# A nanobody against an HTH cro/C1-type domain-containing protein

The target is an HTH cro/C1-type domain-containing protein.

Target sequence: MSISYKRLWKLLIDRDMKKKDLIEASGISTASMAKLGRGDNITTEVLLKICKALDCELEDIMEIDRG

Starting nanobody, numbered sequentially along the chain: QVQLVESGGGVVQPGRSLRLSCAASGFTSGIRRMGWYRQAPGKQRELVARIQIIVGRINYADSVKGRFTISRDNSKNTMYLQMNSLKPEDTAVYYCAATVRIGSDLLEEYWGQGTQVTVSS

Every structure and every effect on binding described here is a computer prediction, and none has been measured.

## CDR2 and the surface around target L11 and D60

The first design carries R57K. In the starting nanobody, R57 of CDR2 forms a salt bridge with target D60. Predicted binding is essentially unchanged, and the starting design remains the running best. The lysine keeps the bridge to D60 and also reaches target E59, while over in CDR3, R101 loses a hydrogen bond to the backbone of target A25. Either long, positively charged side chain seems able to serve this acidic patch.

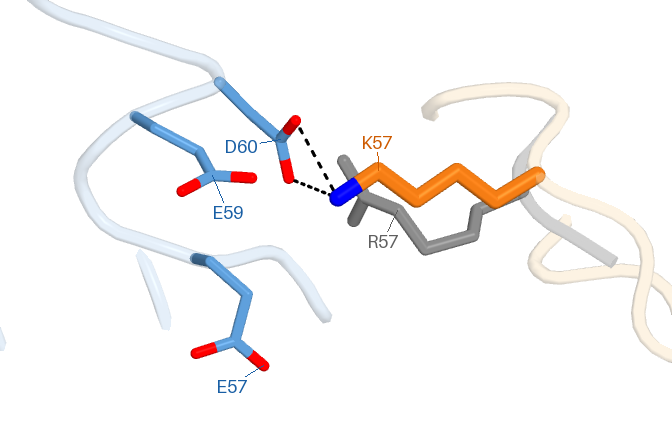
R57K beside target E57, E59 and D60, with the old side chain in gray, the new one in orange and the target's residues in blue. Throughout, dashed lines are the polar contacts of just the one model drawn; the text follows the consensus of the predictions, so the two can differ.

V55H changes a CDR2 valine that nestles against target L11, C56 and D60. Predicted affinity is far lower. The model cannot place this variant on the target reliably, so there are no new contacts to interpret. A plausible reading is that the site fits a small aliphatic group, and that an imidazole ring is too wide or too polar for it.

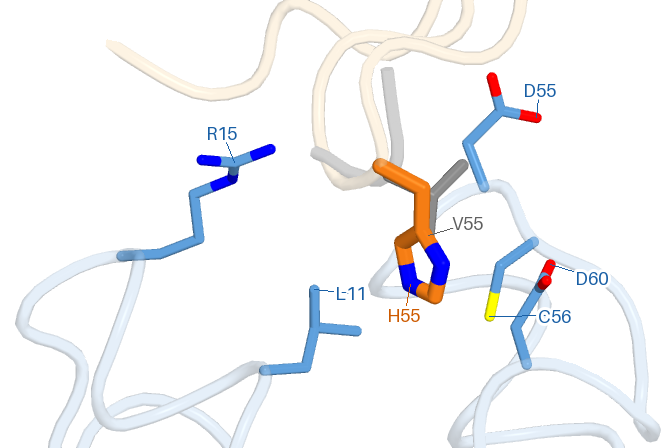
V55H laid onto the earlier design's pose, among target L11, R15, D55, C56 and D60.

Next door, I54W replaces an isoleucine whose side chain rests on target L11 and L54 and whose backbone hydrogen-bonds to target R15. The mutation is expected to hurt badly, and no dependable bound structure emerges. Tryptophan is hydrophobic too, so the likelier trouble is size and shape: a broad, rigid indole may not fit against the leucines while the backbone stays within reach of R15.

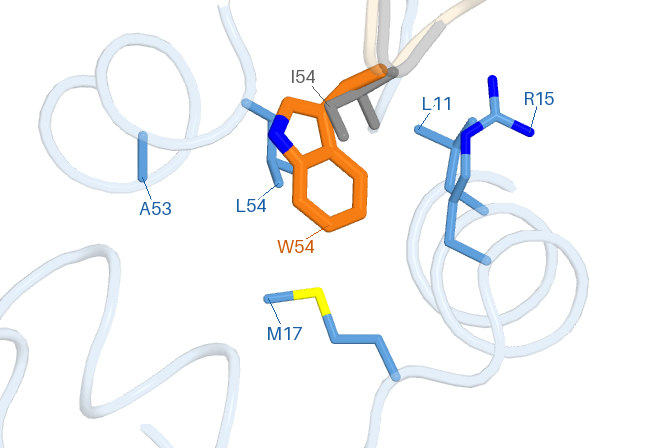
I54W with target L11, R15, M17, A53 and L54.

## CDR3 at target A25 and A53

R101L alters a CDR3 arginine that lies against target A25 and A53 and donates hydrogen bonds to the backbone of target A25 and K52. Predicted affinity is far higher, and this design becomes the running best, so R101L is carried forward.

The leucine gives up the hydrogen bonds but keeps contact with both alanines. Further along the loop, binder S104 now touches target S26, and binder D105 gains a backbone hydrogen bond to target K52. Alanine side chains offer a nonpolar surface, which leucine can probably cover without the cost of pulling a charged group away from water. The shorter residue may also let the rest of CDR3 settle closer.

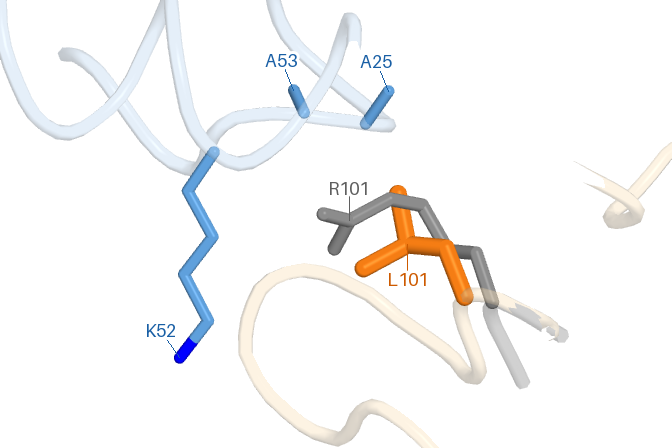
R101L with target A25, K52 and A53.

## CDR2 along target D55 to D60 and at R15

On the R101L background, R57M puts methionine in place of the arginine that pairs with target D60. Predicted binding is sharply reduced, and the variant has no trustworthy position on the target. Methionine is long and flexible like the tolerated lysine, but it is neutral, which points to the missing charge as the cause.

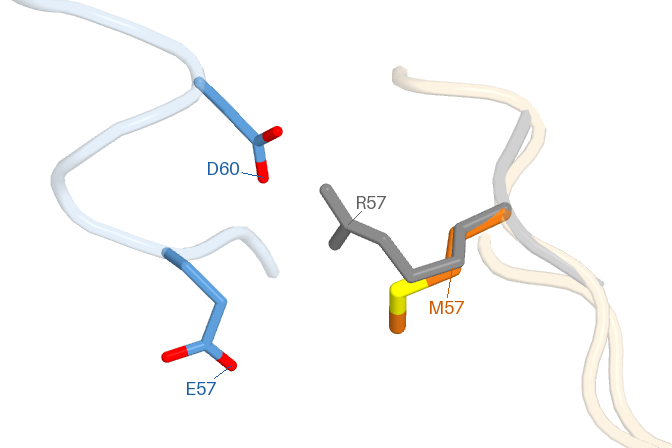
R57M superimposed on the earlier design's pose, near target E57 and D60.

R57Q swaps the same partner of target D60 for a polar amide. This is predicted to be very harmful, and again the binding geometry is left uncertain. Glutamine can in principle donate a hydrogen bond to a carboxylate, so the result suggests that polarity alone cannot stand in for the ion pair.

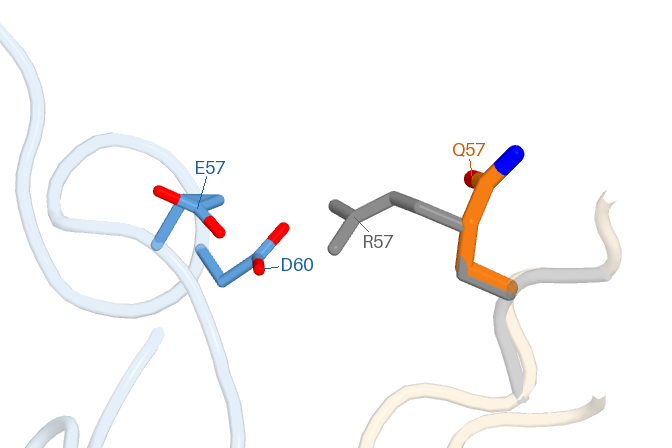
R57Q laid onto the earlier design's pose, with target E57 and D60.

V55K returns to the valine seated against target L11, C56 and D60. Predicted affinity is much lower than for the running best, and the model settles on no convincing complex. With D60 so close, a lysine might look like a good match, but it would also put a long, charged chain beside nonpolar L11 and C56. Together with the histidine result, this suggests that the position needs something compact and hydrophobic.

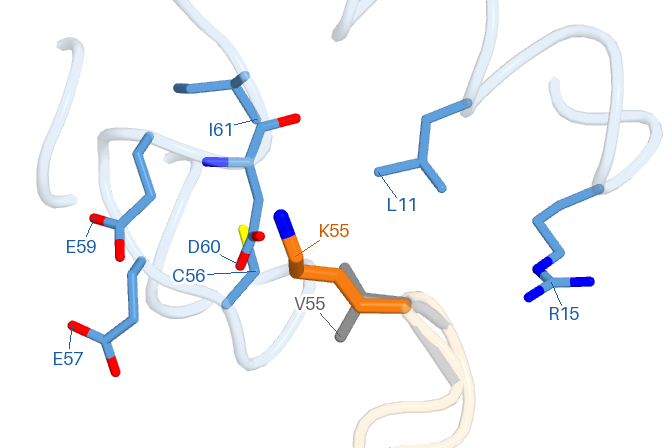
V55K placed on the earlier design's pose, surrounded by target L11, R15, C56, E57, E59, D60 and I61.

Q52R changes the CDR2 glutamine that hydrogen-bonds to the backbone of target D55. The mutation is predicted to be harmless but no real help, and it is not kept. The arginine lies against D55 and forms a salt bridge with target E57, while the hydrogen bond to the backbone disappears. It looks like an even trade, perhaps because water competes strongly for an ion pair at the surface.

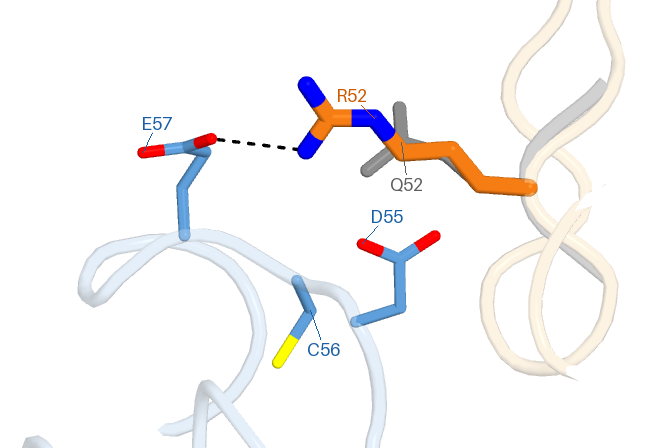
Q52R next to target D55, C56 and E57.

G56R adds a side chain at a CDR2 glycine that only grazes target R15. Predicted binding is improved, and the running best is now R101L+G56R. The new arginine lies against R15, which brings positive charges close together. Arginines can stack through their flat guanidinium groups, and the added contact may outweigh the repulsion. Replacing glycine could also steady the loop. Neither idea is established here, and the contacts alone do not fully explain the gain.

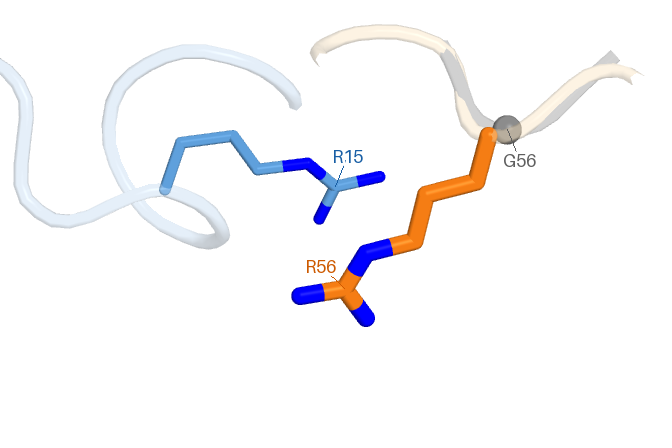
G56R alongside target R15.

With R56 in place on the binder, R57H exchanges the neighbouring arginine, still bridged to target D60, for histidine. Predicted affinity is far lower, and the variant cannot be positioned with any certainty. Histidine is shorter than arginine and mostly uncharged at neutral pH. Of the replacements at position 57, only lysine holds up, which fits a need for a positive charge on a long side chain. The arginine at 56 apparently cannot take over that job.

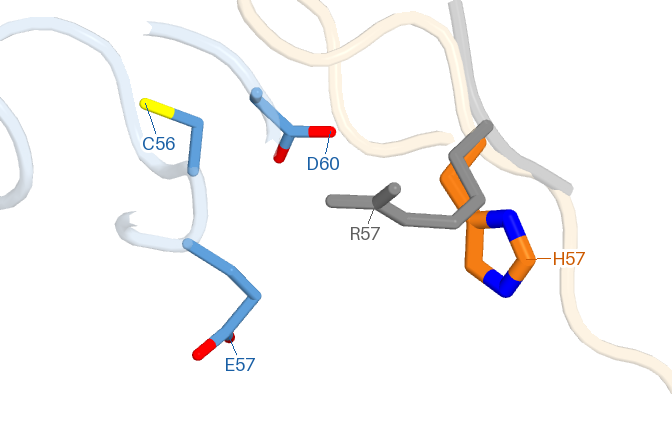
R57H overlaid on the earlier design's pose, with target C56, E57 and D60.

## CDR3 near target E24 and A25

G103A adds a methyl group to a CDR3 glycine in glancing contact with target E24 and A25. The mutation is predicted to be helpful, making R101L+G56R+G103A the running best.

The alanine itself only brushes A25, and the notable changes are in its neighbours. Binder S104 now hydrogen-bonds to the backbone of target E24. Binder D105 makes a main-chain to main-chain hydrogen bond with target A25 and recovers the salt bridge to target K52 seen in the starting design. In exchange, L101 loses contact with target A53, and S104 with target S26. Alanine permits fewer backbone conformations than glycine, so the likely explanation is indirect: it favors a loop shape that presents these polar groups well.

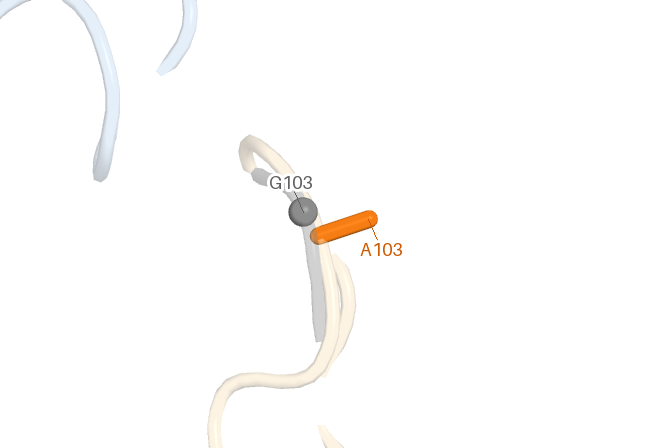
G103A in close-up, with no target residue near enough to be drawn.

## CDR1 and CDR2 around target D55

Q52R comes up again on this newer background, where the glutamine still bonds to the backbone of target D55. Predicted binding is about the same as for the running best, which keeps its glutamine. As before, the arginine leans on D55 and pairs with target E57. The intervening mutations in CDR2 and CDR3 do not seem to shift the balance of that exchange.

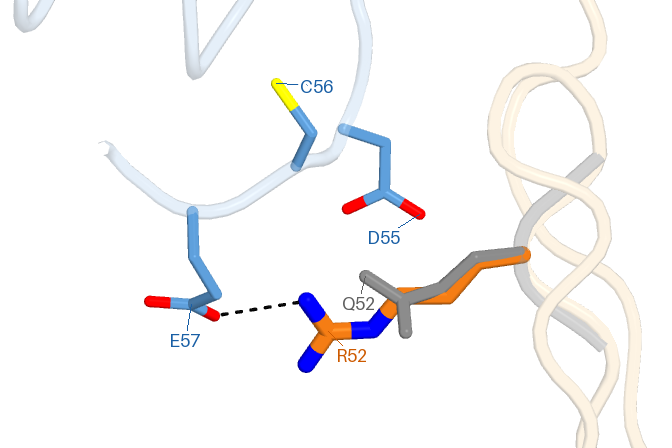
Q52R on the newer background, with target D55, C56 and E57.

Q52K replaces that same glutamine, the partner of the target D55 backbone, with lysine. It is expected neither to help nor to hurt, and it is not carried forward. The lysine behaves like the arginine, touching D55 and bridging to target E57. Binder position 52 therefore appears to have comparable options in a neutral hydrogen bond to the backbone and an ion pair with a nearby acid.

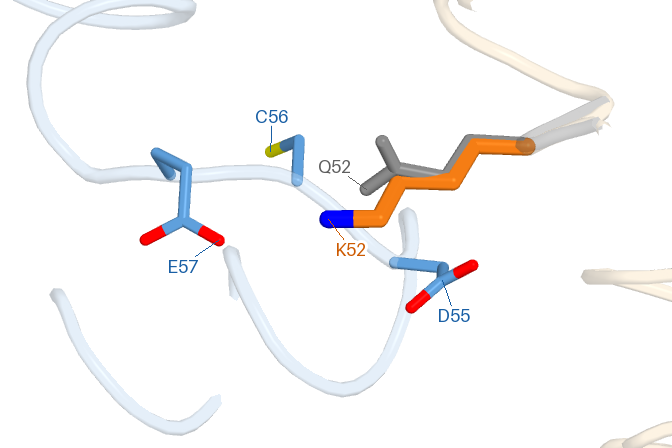
Q52K with target D55, C56 and E57.

In CDR1, R33H changes an arginine that lies against target D55 and forms a salt bridge with it. Predicted affinity is lower, so the arginine stays. The histidine still touches D55 and hydrogen-bonds to it, but the ion pair is gone. A mostly neutral ring is probably a weaker partner for the carboxylate than a guanidinium group. The penalty is milder than for the same swap at binder position 57.

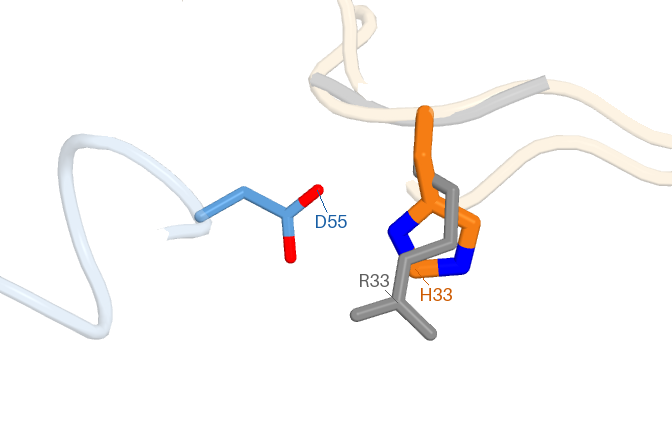
R33H facing target D55.

## The target helix at K52 and L54

L107Y alters a CDR3 leucine that rests against target K52. The mutation is predicted to be harmful and is set aside. The tyrosine keeps that contact and adds a hydrogen bond to the backbone of K52, but there are losses elsewhere. Binder R32 and R33 no longer sit snugly on target D55, and binder D105 loses its main-chain hydrogen bond with target A25. The larger ring may nudge the nanobody enough to cost more than the new bond returns.

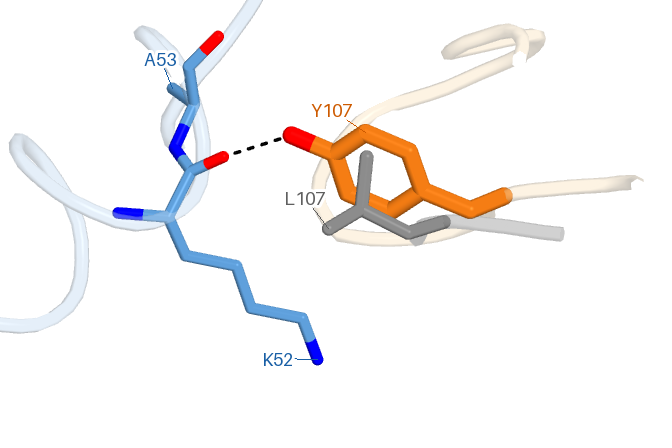
L107Y with target K52 and A53.

I54L moves the branch point of the CDR2 isoleucine that contacts target L11 and L54 and bonds through its backbone to target R15. Predicted binding is effectively unchanged, and the running best keeps isoleucine. The binder's new leucine retains the backbone hydrogen bond and the contact with target L54, and its side chain now meets target R15 in place of L11. Set beside the tryptophan result, this suggests that the site accepts some variation in shape from an aliphatic residue of about this size.

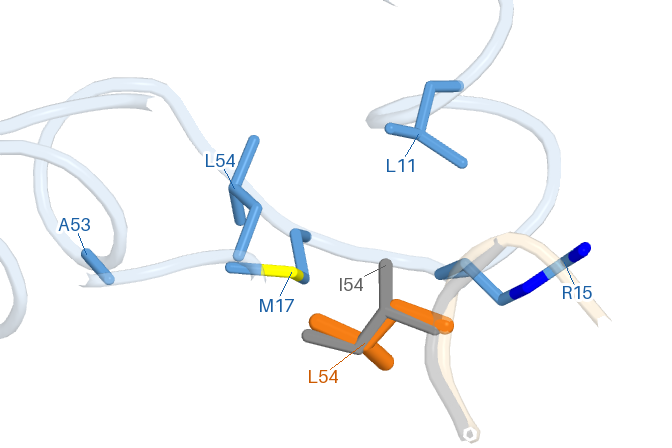
I54L among target L11, R15, M17, A53 and L54.

## The interface as a whole

The best design of the series is G56R+R101L+G103A. Its predicted affinity is far higher than that of the starting nanobody, and its interface is modelled with confidence.

Its sequence: QVQLVESGGGVVQPGRSLRLSCAASGFTSGIRRMGWYRQAPGKQRELVARIQIIVRRINYADSVKGRFTISRDNSKNTMYLQMNSLKPEDTAVYYCAATVLIASDLLEEYWGQGTQVTVSS

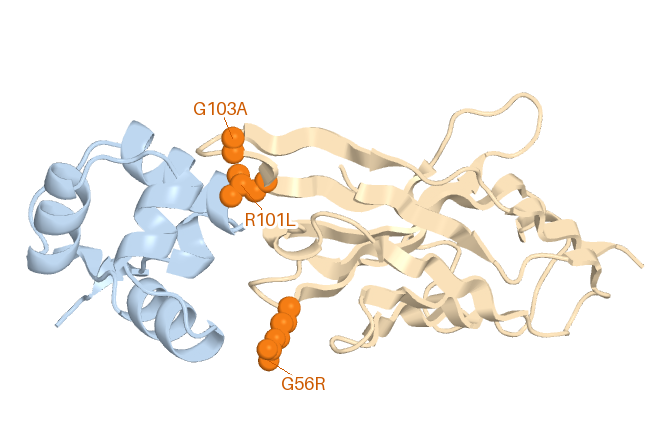
The whole final complex, with the target in pale blue, the binder in pale orange and the side chains of G56R+R101L+G103A as orange spheres.

The predictions favor a binder that meets the target's acidic residues with long, positive side chains: arginine or lysine at 57 for target D60, and arginine at 33 for target D55. Binder R32, which is never varied, also touches D55 and bonds to the backbone of target A53. Position 52 is more forgiving, with glutamine, arginine and lysine ranking alike. Against target L11, L54 and C56, the models prefer modest aliphatic residues, namely isoleucine or leucine at binder position 54 and valine at 55. Arginine ranks above glycine at 56, although the reason is unclear.

In CDR3, the predictions favor leucine at 101 against target A25, alanine at 103, and leucine at 107 against target K52. In that arrangement, binder S104 and D105 bond to the target backbone at E24 and A25, and D105 pairs with target K49 and K52. The changes to avoid, on these predictions, are removing the charge at 57 or 33, putting a larger polar or charged residue at 55, and introducing a bulky aromatic ring at 54 or 107.